The binder, a nanobody, covered a surface of strands and adjoining loops on a PEGA domain-containing protein from Streptococcus suis, where leucine and isoleucine side chains lay among polar and charged ones. All structures and outcomes described here were computed, and none was measured in an experiment.

Target sequence: MRVTIHYPKPIKQLSSPKLPLLVDGKIAGTVTQGKILSLPITQSSVTLSIRGDKKSSIQVKDGDRVQII

Starting binder sequence: EVQLVESGGGLVQPGGSLRLSCAASGFTISDYYMSWVRQAPGKGLEWIGRIDVDGYPDYNPSLKSLVTISRDNSKNTLYLQMNSLRAEDTATYYCARNRFKFTRENVLAVSGMDYWGQGTTVTVSS

Here is the predicted structure of the unmutated complex.
């Protein structure tokens, strides 16, 4: 089971910052700005969040596609 | 009203060091990811790094040996320490507040930084 995560780079910039992602509160991967991450999940529905930003979260299921903006 | 005011820029010799400050008002700095970004004359924006709500920084790999990001929550102020400065580090330096959101929509152009300061200029010249 996998979720597709995109962290778009809408302006021209020289760097590609990374965001650490949590699945149900546990470190699960990083997404690089301008890149797509296919993130494995072990349950049919999980909560995605950003490490250090607890106000931004989303519940996702297998095959979901989300963006971080 | 949200406001970010950078200070500490100026003229510095090559090999020198400088600490920039970003005084925030209208919000609590520890509630947001905060970023430093720079723009050299005639160039695009370059992300330097950011600090998360728990105080952990993350840096542009090409700049990480030059810079340290920190904050003082009691003063609501973000800092950028720069060392071993070179002529190519001449730029206007901005602090910015990040606002992350998850969305299921495909949006074409979205900024992750909703408020920016006016910038402080650093010139590295002998």
């Amino acid at each position: 089971m996998r979720v597709t995560i995109h962290y778009p780079k809408p302006i021209k910039q020289l760097s590609s910052p990374k965001l650490p992602l949590l699945v149900d509160g546990k470190i699960a991967g990083t997404v690089t700005q301008g890149k797509i991450l296919s993130l494995p999940i072990t349950q049919s529905s999980v909560t995605l969040s950003i490490r250090g930003d607890k106000k931004s979260s989303i519940q996702v299921k297998d095959g979901d596609r989300v963006q971080i903006i | 009203e949200v406001q970010l005011v950078e200070s500490g820029g100026g003229l510095v010799q090559p090999g020198g060091s400088l600490r920039l400050s970003c005084a925030a008002s209208g919000f609590t700095i520890s509630d947001y990811y905060m970023s430093w970004v720079r723009q050299a004359p005639g160039k695009g924006l370059e992300w330097i790094g950011r600090i998360d709500v728990d105080g952990y920084p993350d840096y542009n790999p090409s700049l990480k040996s030059l810079v340290t990001i920190s904050r003082d929550n009691s003063k609501n102020t973000l800092y950028l320490q720069m060392n071993s400065l070179r002529a190519e580090d001449t730029a206007t330096y901005y602090c910015a507040r990040n606002r992350f959101k998850f969305t299921r929509e495909n949006v074409l152009a979205v900024s992750g930084m909703d408020y920016w300061g006016q910038g402080t200029t650093v010139t590295v010249s002998s």

Residues were numbered sequentially along each chain, not by an antibody scheme. Each trial made one substitution in the current lead, initially the starting binder, and was judged against that lead.

## Trial 1: F100G

F100G removed a CDR3 ring that lay against target L19, I50, D53 and I68, at a position whose backbone hydrogen-bonded to target S56. The predicted effect on binding was strongly detrimental. The variant could not be placed reliably on the target, probably because glycine left a hydrophobic patch uncovered and loosened the loop.

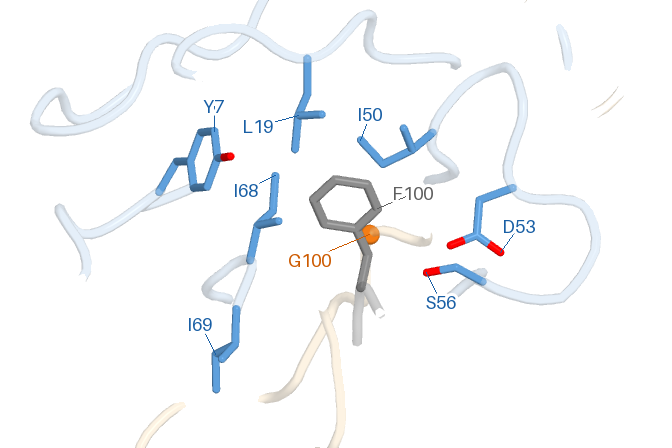
F100G beside target L19, I50, D53 and I68, with the old side chain in gray, the new residue in orange and target residues in blue. Dashes in these pictures mark polar contacts in a single prediction; the text counts only contacts that most of the models share.

## Trial 2: G112V

G112V added a branched side chain to a CDR3 glycine that only grazed target I69. Computationally, this binder bound less favorably than the current lead. No dependable binding geometry emerged. Valine may have crowded the loop or disfavored a backbone shape open to glycine.

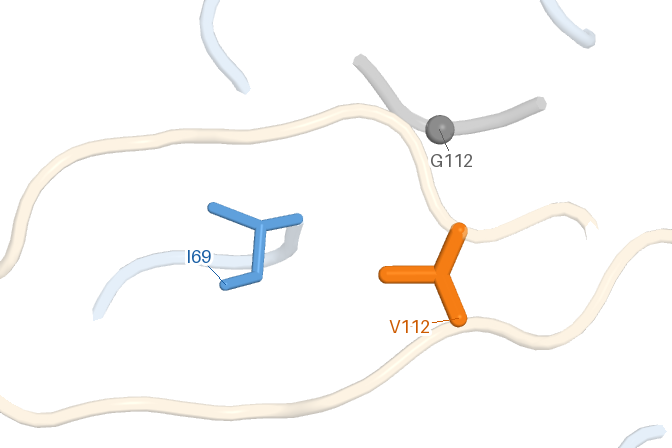
G112V shown with target I69.

## Trial 3: E105G

E105G removed a CDR3 carboxylate at a position in marginal contact with target Q67. In this variant, the modelled interaction was preserved, and the current lead was kept. Glycine also skimmed Q67, while binder N60 lost its contact with target S15. The glutamate side chain apparently contributed little.

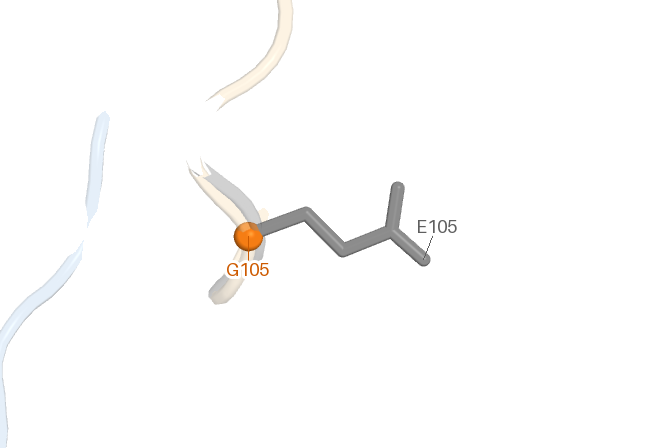
E105G, with no target residue close enough to be drawn.

## Trial 4: K101V

K101V shortened a CDR3 lysine that rested on target I69 and shared a backbone hydrogen bond with it. The change was predicted to destabilize binding, and the variant's placement was uncertain. Valine could in principle have made the same backbone bond, so the loss of side-chain length or charge may have mattered.

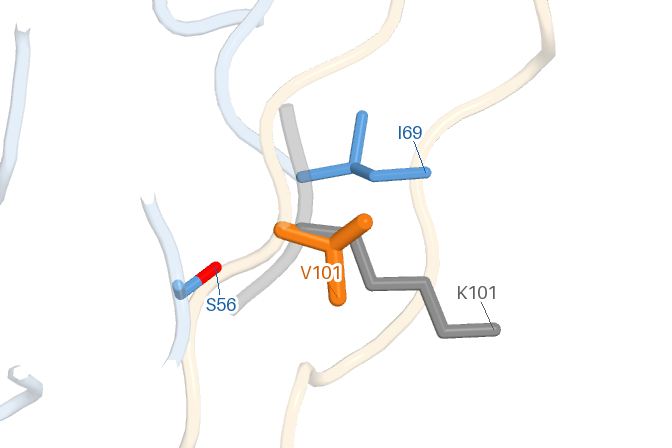
K101V shown with target S56 and I69.

## Trial 5: K101L

K101L replaced the same lysine, paired with target I69, with a hydrophobic residue that branches farther from the backbone than valine. Its computed effect on binding was detrimental. Again no trustworthy complex resulted, suggesting that valine's particular shape was not the whole problem and that hydrophobicity could not stand in for a long, basic side chain.

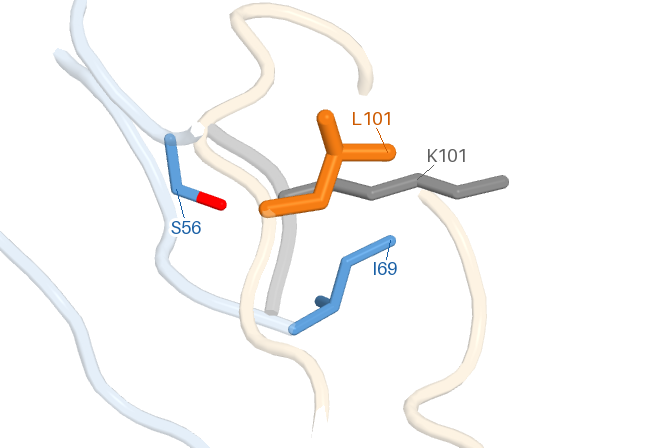
K101L shown with target S56 and I69.

## Trial 6: D52Y

D52Y put an aromatic ring in place of a CDR2 aspartate that lightly touched target R51. Computationally, this binder bound far less favorably than the current lead, and its contacts could not be established. Tyrosine probably took up too much room, and it also removed a negative charge near the target arginine.

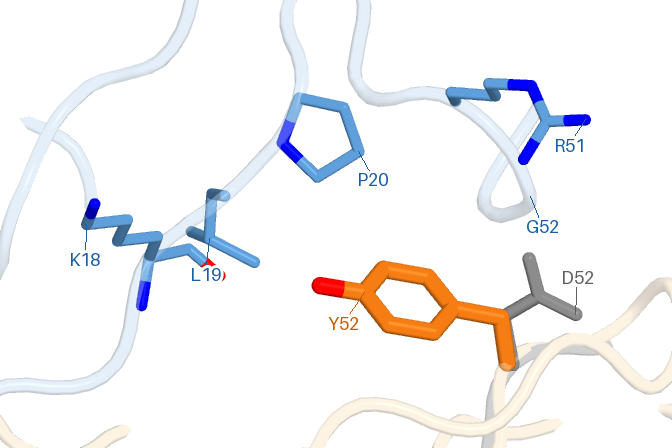
D52Y laid onto the earlier design's pose, near target L19, P20, R51 and G52.

## Trial 7: R50K

R50K altered a CDR2 arginine that lay against target L19 and hydrogen-bonded to target Y7 and the backbone of target K18. In this variant, the predicted interaction was weakened, with no well-defined binding mode. Since lysine kept the charge, arginine's reach and flat, multiply hydrogen-bonding tip were likely what suited the site.

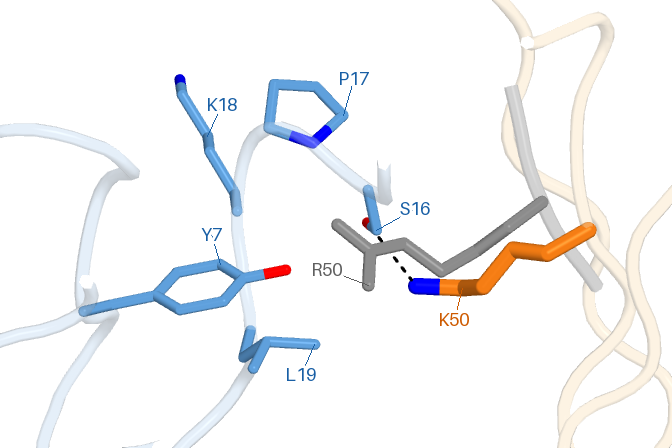
R50K shown with target Y7, K18 and L19.

## Trial 8: V110S

V110S exchanged a CDR3 valine resting on target I69 for a small polar residue. The change was predicted to stabilize binding, and the variant became the current lead. The S110 backbone hydrogen-bonded to target Q33. Binder Y32, V107 and A109 gained contacts with target K55, I69 and P8, respectively, while binder N60 left target S15. Serine may have let the loop resettle, with V107 taking over against I69.

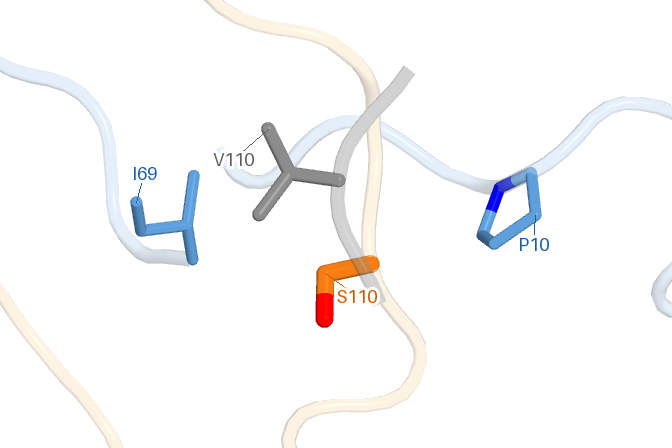
V110S shown with target P10 and I69.

## Trial 9: R50Q

R50Q neutralized the CDR2 arginine, which in the current lead leaned on target L19. The modelled effect on binding was detrimental. Glutamine hydrogen-bonded to target S16, and binder L45 and M113 met target L14, but binder Y32, A109 and S110 lost contacts with target K55, K9 and Q33, respectively. Together with R50K, this suggested that neither charge nor polarity alone replaced arginine.

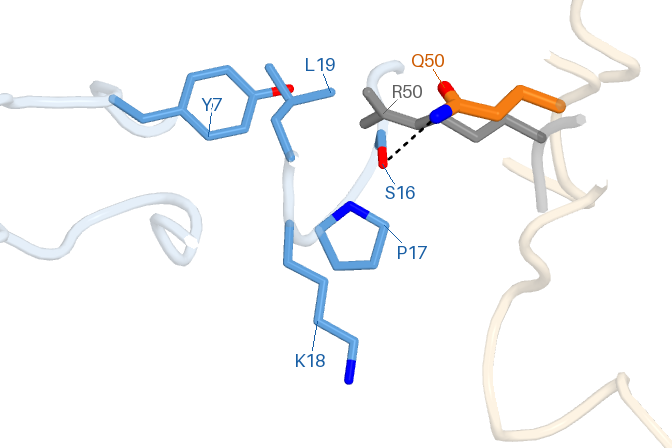
R50Q shown with target Y7, S16 and L19.

## Trial 10: V53S

V53S introduced a hydroxyl at a CDR2 position that touched target G52 and shared a backbone hydrogen bond with it. Computationally, this binder bound more favorably than the current lead and replaced it, carrying V110S along. Serine kept both interactions, added a hydrogen bond to the G52 backbone and touched target K54, while binder D31 reached target K55. A small hydroxyl probably suited this loop's exposed backbone better than valine's methyl groups.

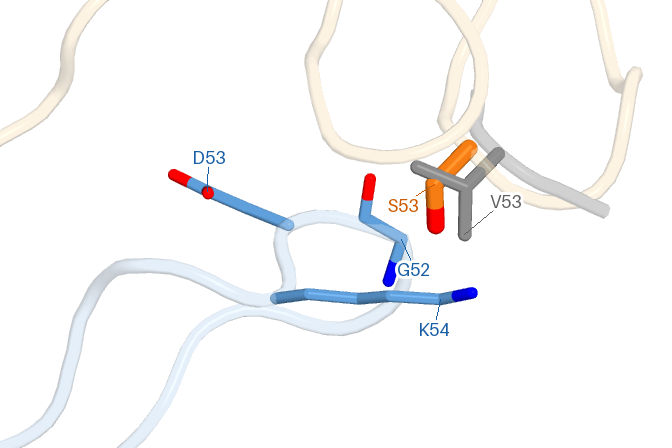
V53S shown with target G52, D53 and K54.

## Trial 11: A109K

A109K lengthened a CDR3 alanine nestled against target P8, K9 and P10. In this variant, the computed interaction was weakened. Lysine touched target P10 and I11 instead. Binder W47 and V107 gained contacts, but binder R50 lost its bond to the target K18 backbone. The side chain may have been too long to sit closely, and its charge may have been unwelcome near target K9.

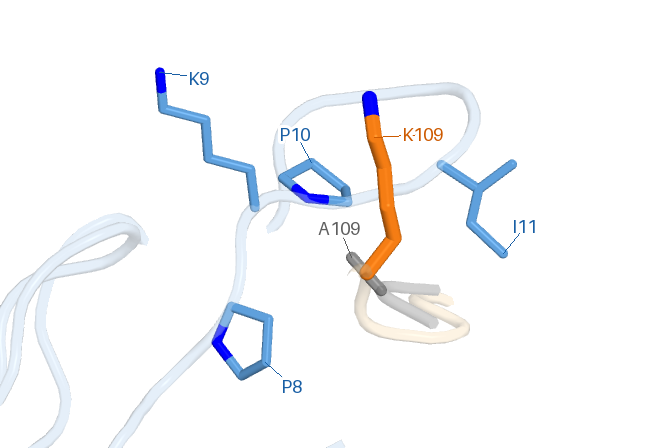
A109K shown with target P8, K9, P10 and I11.

## Trial 12: Y33W

Y33W enlarged a CDR1 ring that contacted target L19, I50, G52 and D53 and hydrogen-bonded to the target R51 backbone. The change was predicted to destabilize binding. Tryptophan traded target I50 for P20 and added a bond to the G52 backbone, while binder S53 lost touch with target K54. Tyrosine's fit seemed to matter more than an extra hydrogen bond.

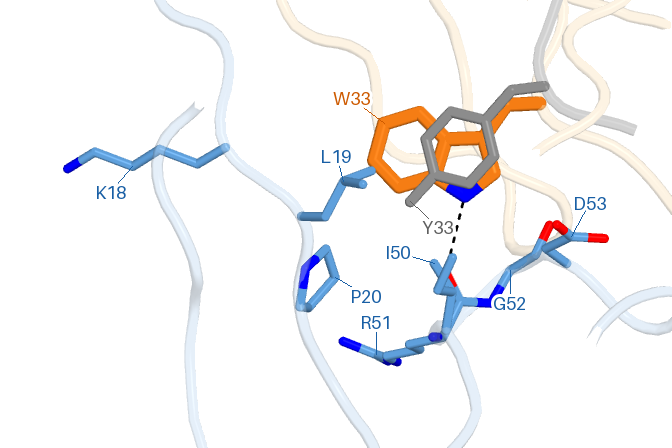
Y33W shown with target L19, P20, I50, R51 and G52.

## Trial 13: A109L

A109L placed uncharged bulk where alanine met target P8, K9 and P10. The predicted effect on binding was detrimental. Leucine touched only target I11, although binder V107 gained a backbone bond to target Q67 and binder S110 met target I69. Both lysine and leucine lost P8 and K9, pointing to size as the shared problem.

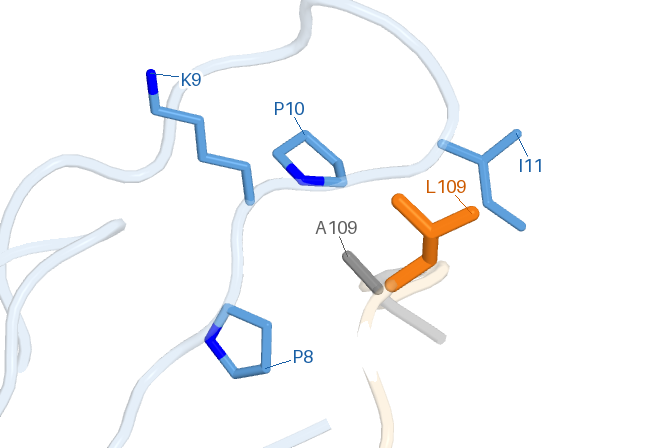
A109L shown with target P8, K9, P10 and I11.

## Trial 14: I29F

I29F introduced a ring at a CDR1 position with no consistent target contact. Computationally, this binder bound far more favorably than the current lead, and I29F was carried forward with V110S and V53S. Phenylalanine made no consistent contact either, and target K54 gained a contact with binder D31 while losing one with binder S53. These contacts did not explain so large a gain, though the ring may have steadied CDR1 from within.

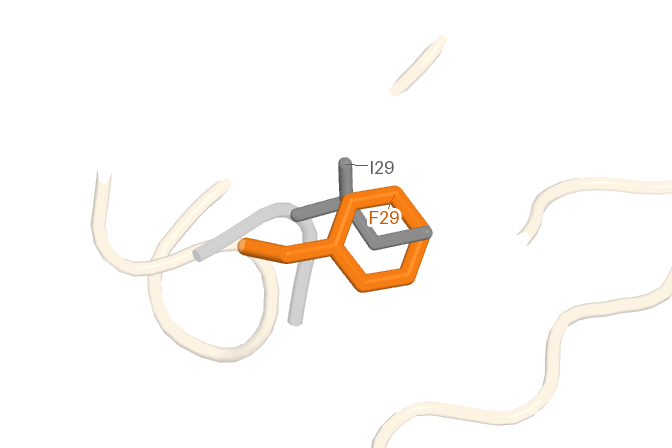
I29F, with no target residue near enough to be drawn.

## Trial 15: N106R

N106R replaced a CDR3 asparagine that hydrogen-bonded to target Q67. In this variant, the modelled interaction was preserved, and the current lead was unchanged. Arginine only brushed Q67, but the backbone of binder E105 gained a hydrogen bond to it, perhaps offsetting the loss.

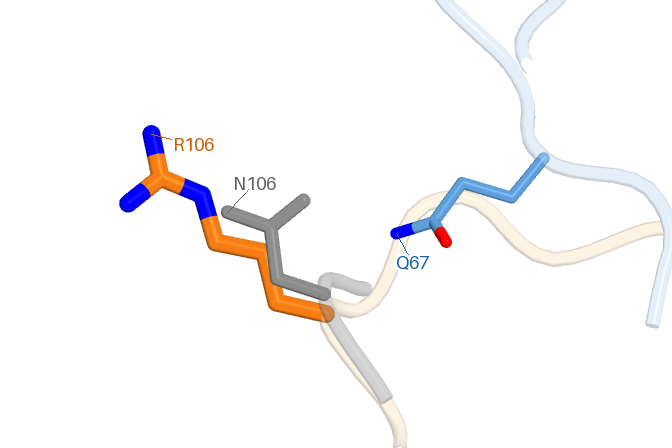
N106R shown with target Q67.

## Trial 16: D54E

D54E extended a CDR2 aspartate that made glancing contact with target G52. The change was predicted to be neutral for binding and was not carried forward. Glutamate just reached target K54, consistent with a peripheral position where either acid fitted.

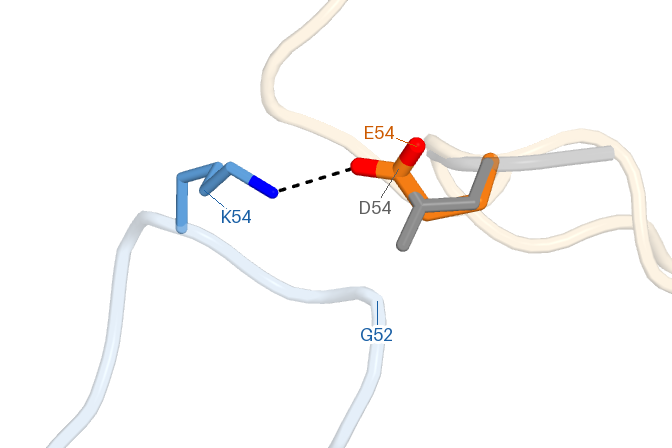
D54E shown with target G52 and K54.

## Trial 17: K101R

K101R swapped one basic residue for another at the position sharing a backbone hydrogen bond with target I69. The computed effect on binding was neutral, so lysine stayed. Arginine kept the bond and lay against I69. Set beside valine and leucine, it suggested a preference for a long, positively charged side chain, although no salt bridge was seen to explain this.

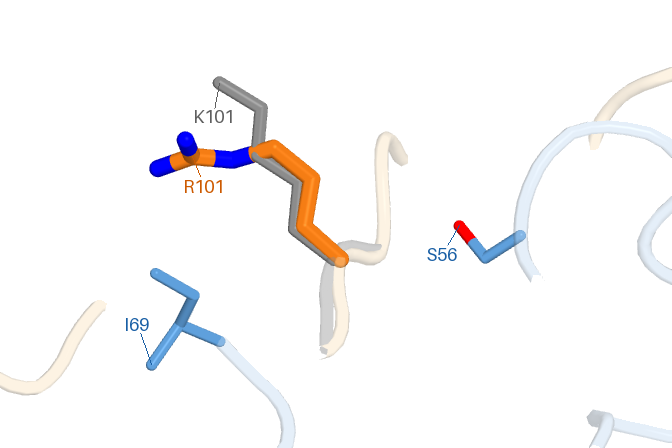
K101R shown with target S56 and I69.

## The resulting design

The best design overall carried I29F, V53S and V110S. It was predicted to bind far better than the starting binder, with a confidently modelled interface.

Final binder sequence: EVQLVESGGGLVQPGGSLRLSCAASGFTFSDYYMSWVRQAPGKGLEWIGRIDSDGYPDYNPSLKSLVTISRDNSKNTLYLQMNSLRAEDTATYYCARNRFKFTRENVLASSGMDYWGQGTTVTVSS

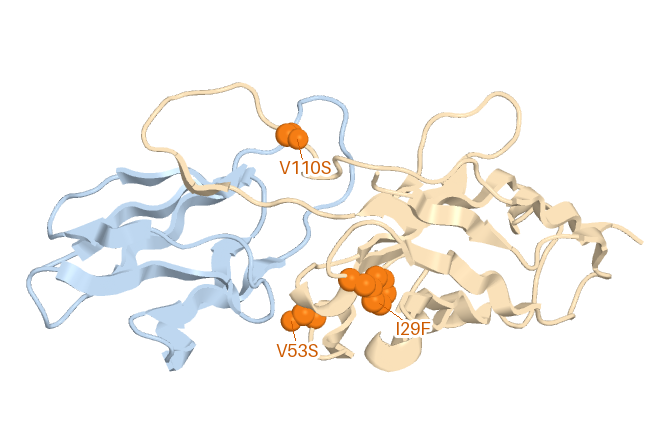
The whole final complex, with the target in pale blue, the binder in pale orange and the I29F, V53S and V110S side chains as orange spheres.

## What the predictions favored

The predictions favored aromatic binder residues over the target's hydrophobic strands, with Y33 and F100 covering target L19 and I50. Binder F102 lay against target L48, I50, I58 and I68, and binder R104 formed a salt bridge with target D64, though neither was varied. The backbones of binder K101 and T103 paired with target I69 and Q67.

Around this core, the preferred binder residues were arginine at 50, aspartate at 52 (salt-bridged to target R51 in the final model) and lysine or arginine at 101. Small side chains suited the target's loops, with serine at binder 53 and 110 and alanine at 109. Phenylalanine was favored at 29 without steady target contact, while 54, 105 and 106 tolerated the substitutions tried. In the binder, the predictions argued against removing the F100 ring, replacing R50 with lysine or glutamine, putting valine or leucine at 101, and adding bulk at 33, 52, 109 or 112.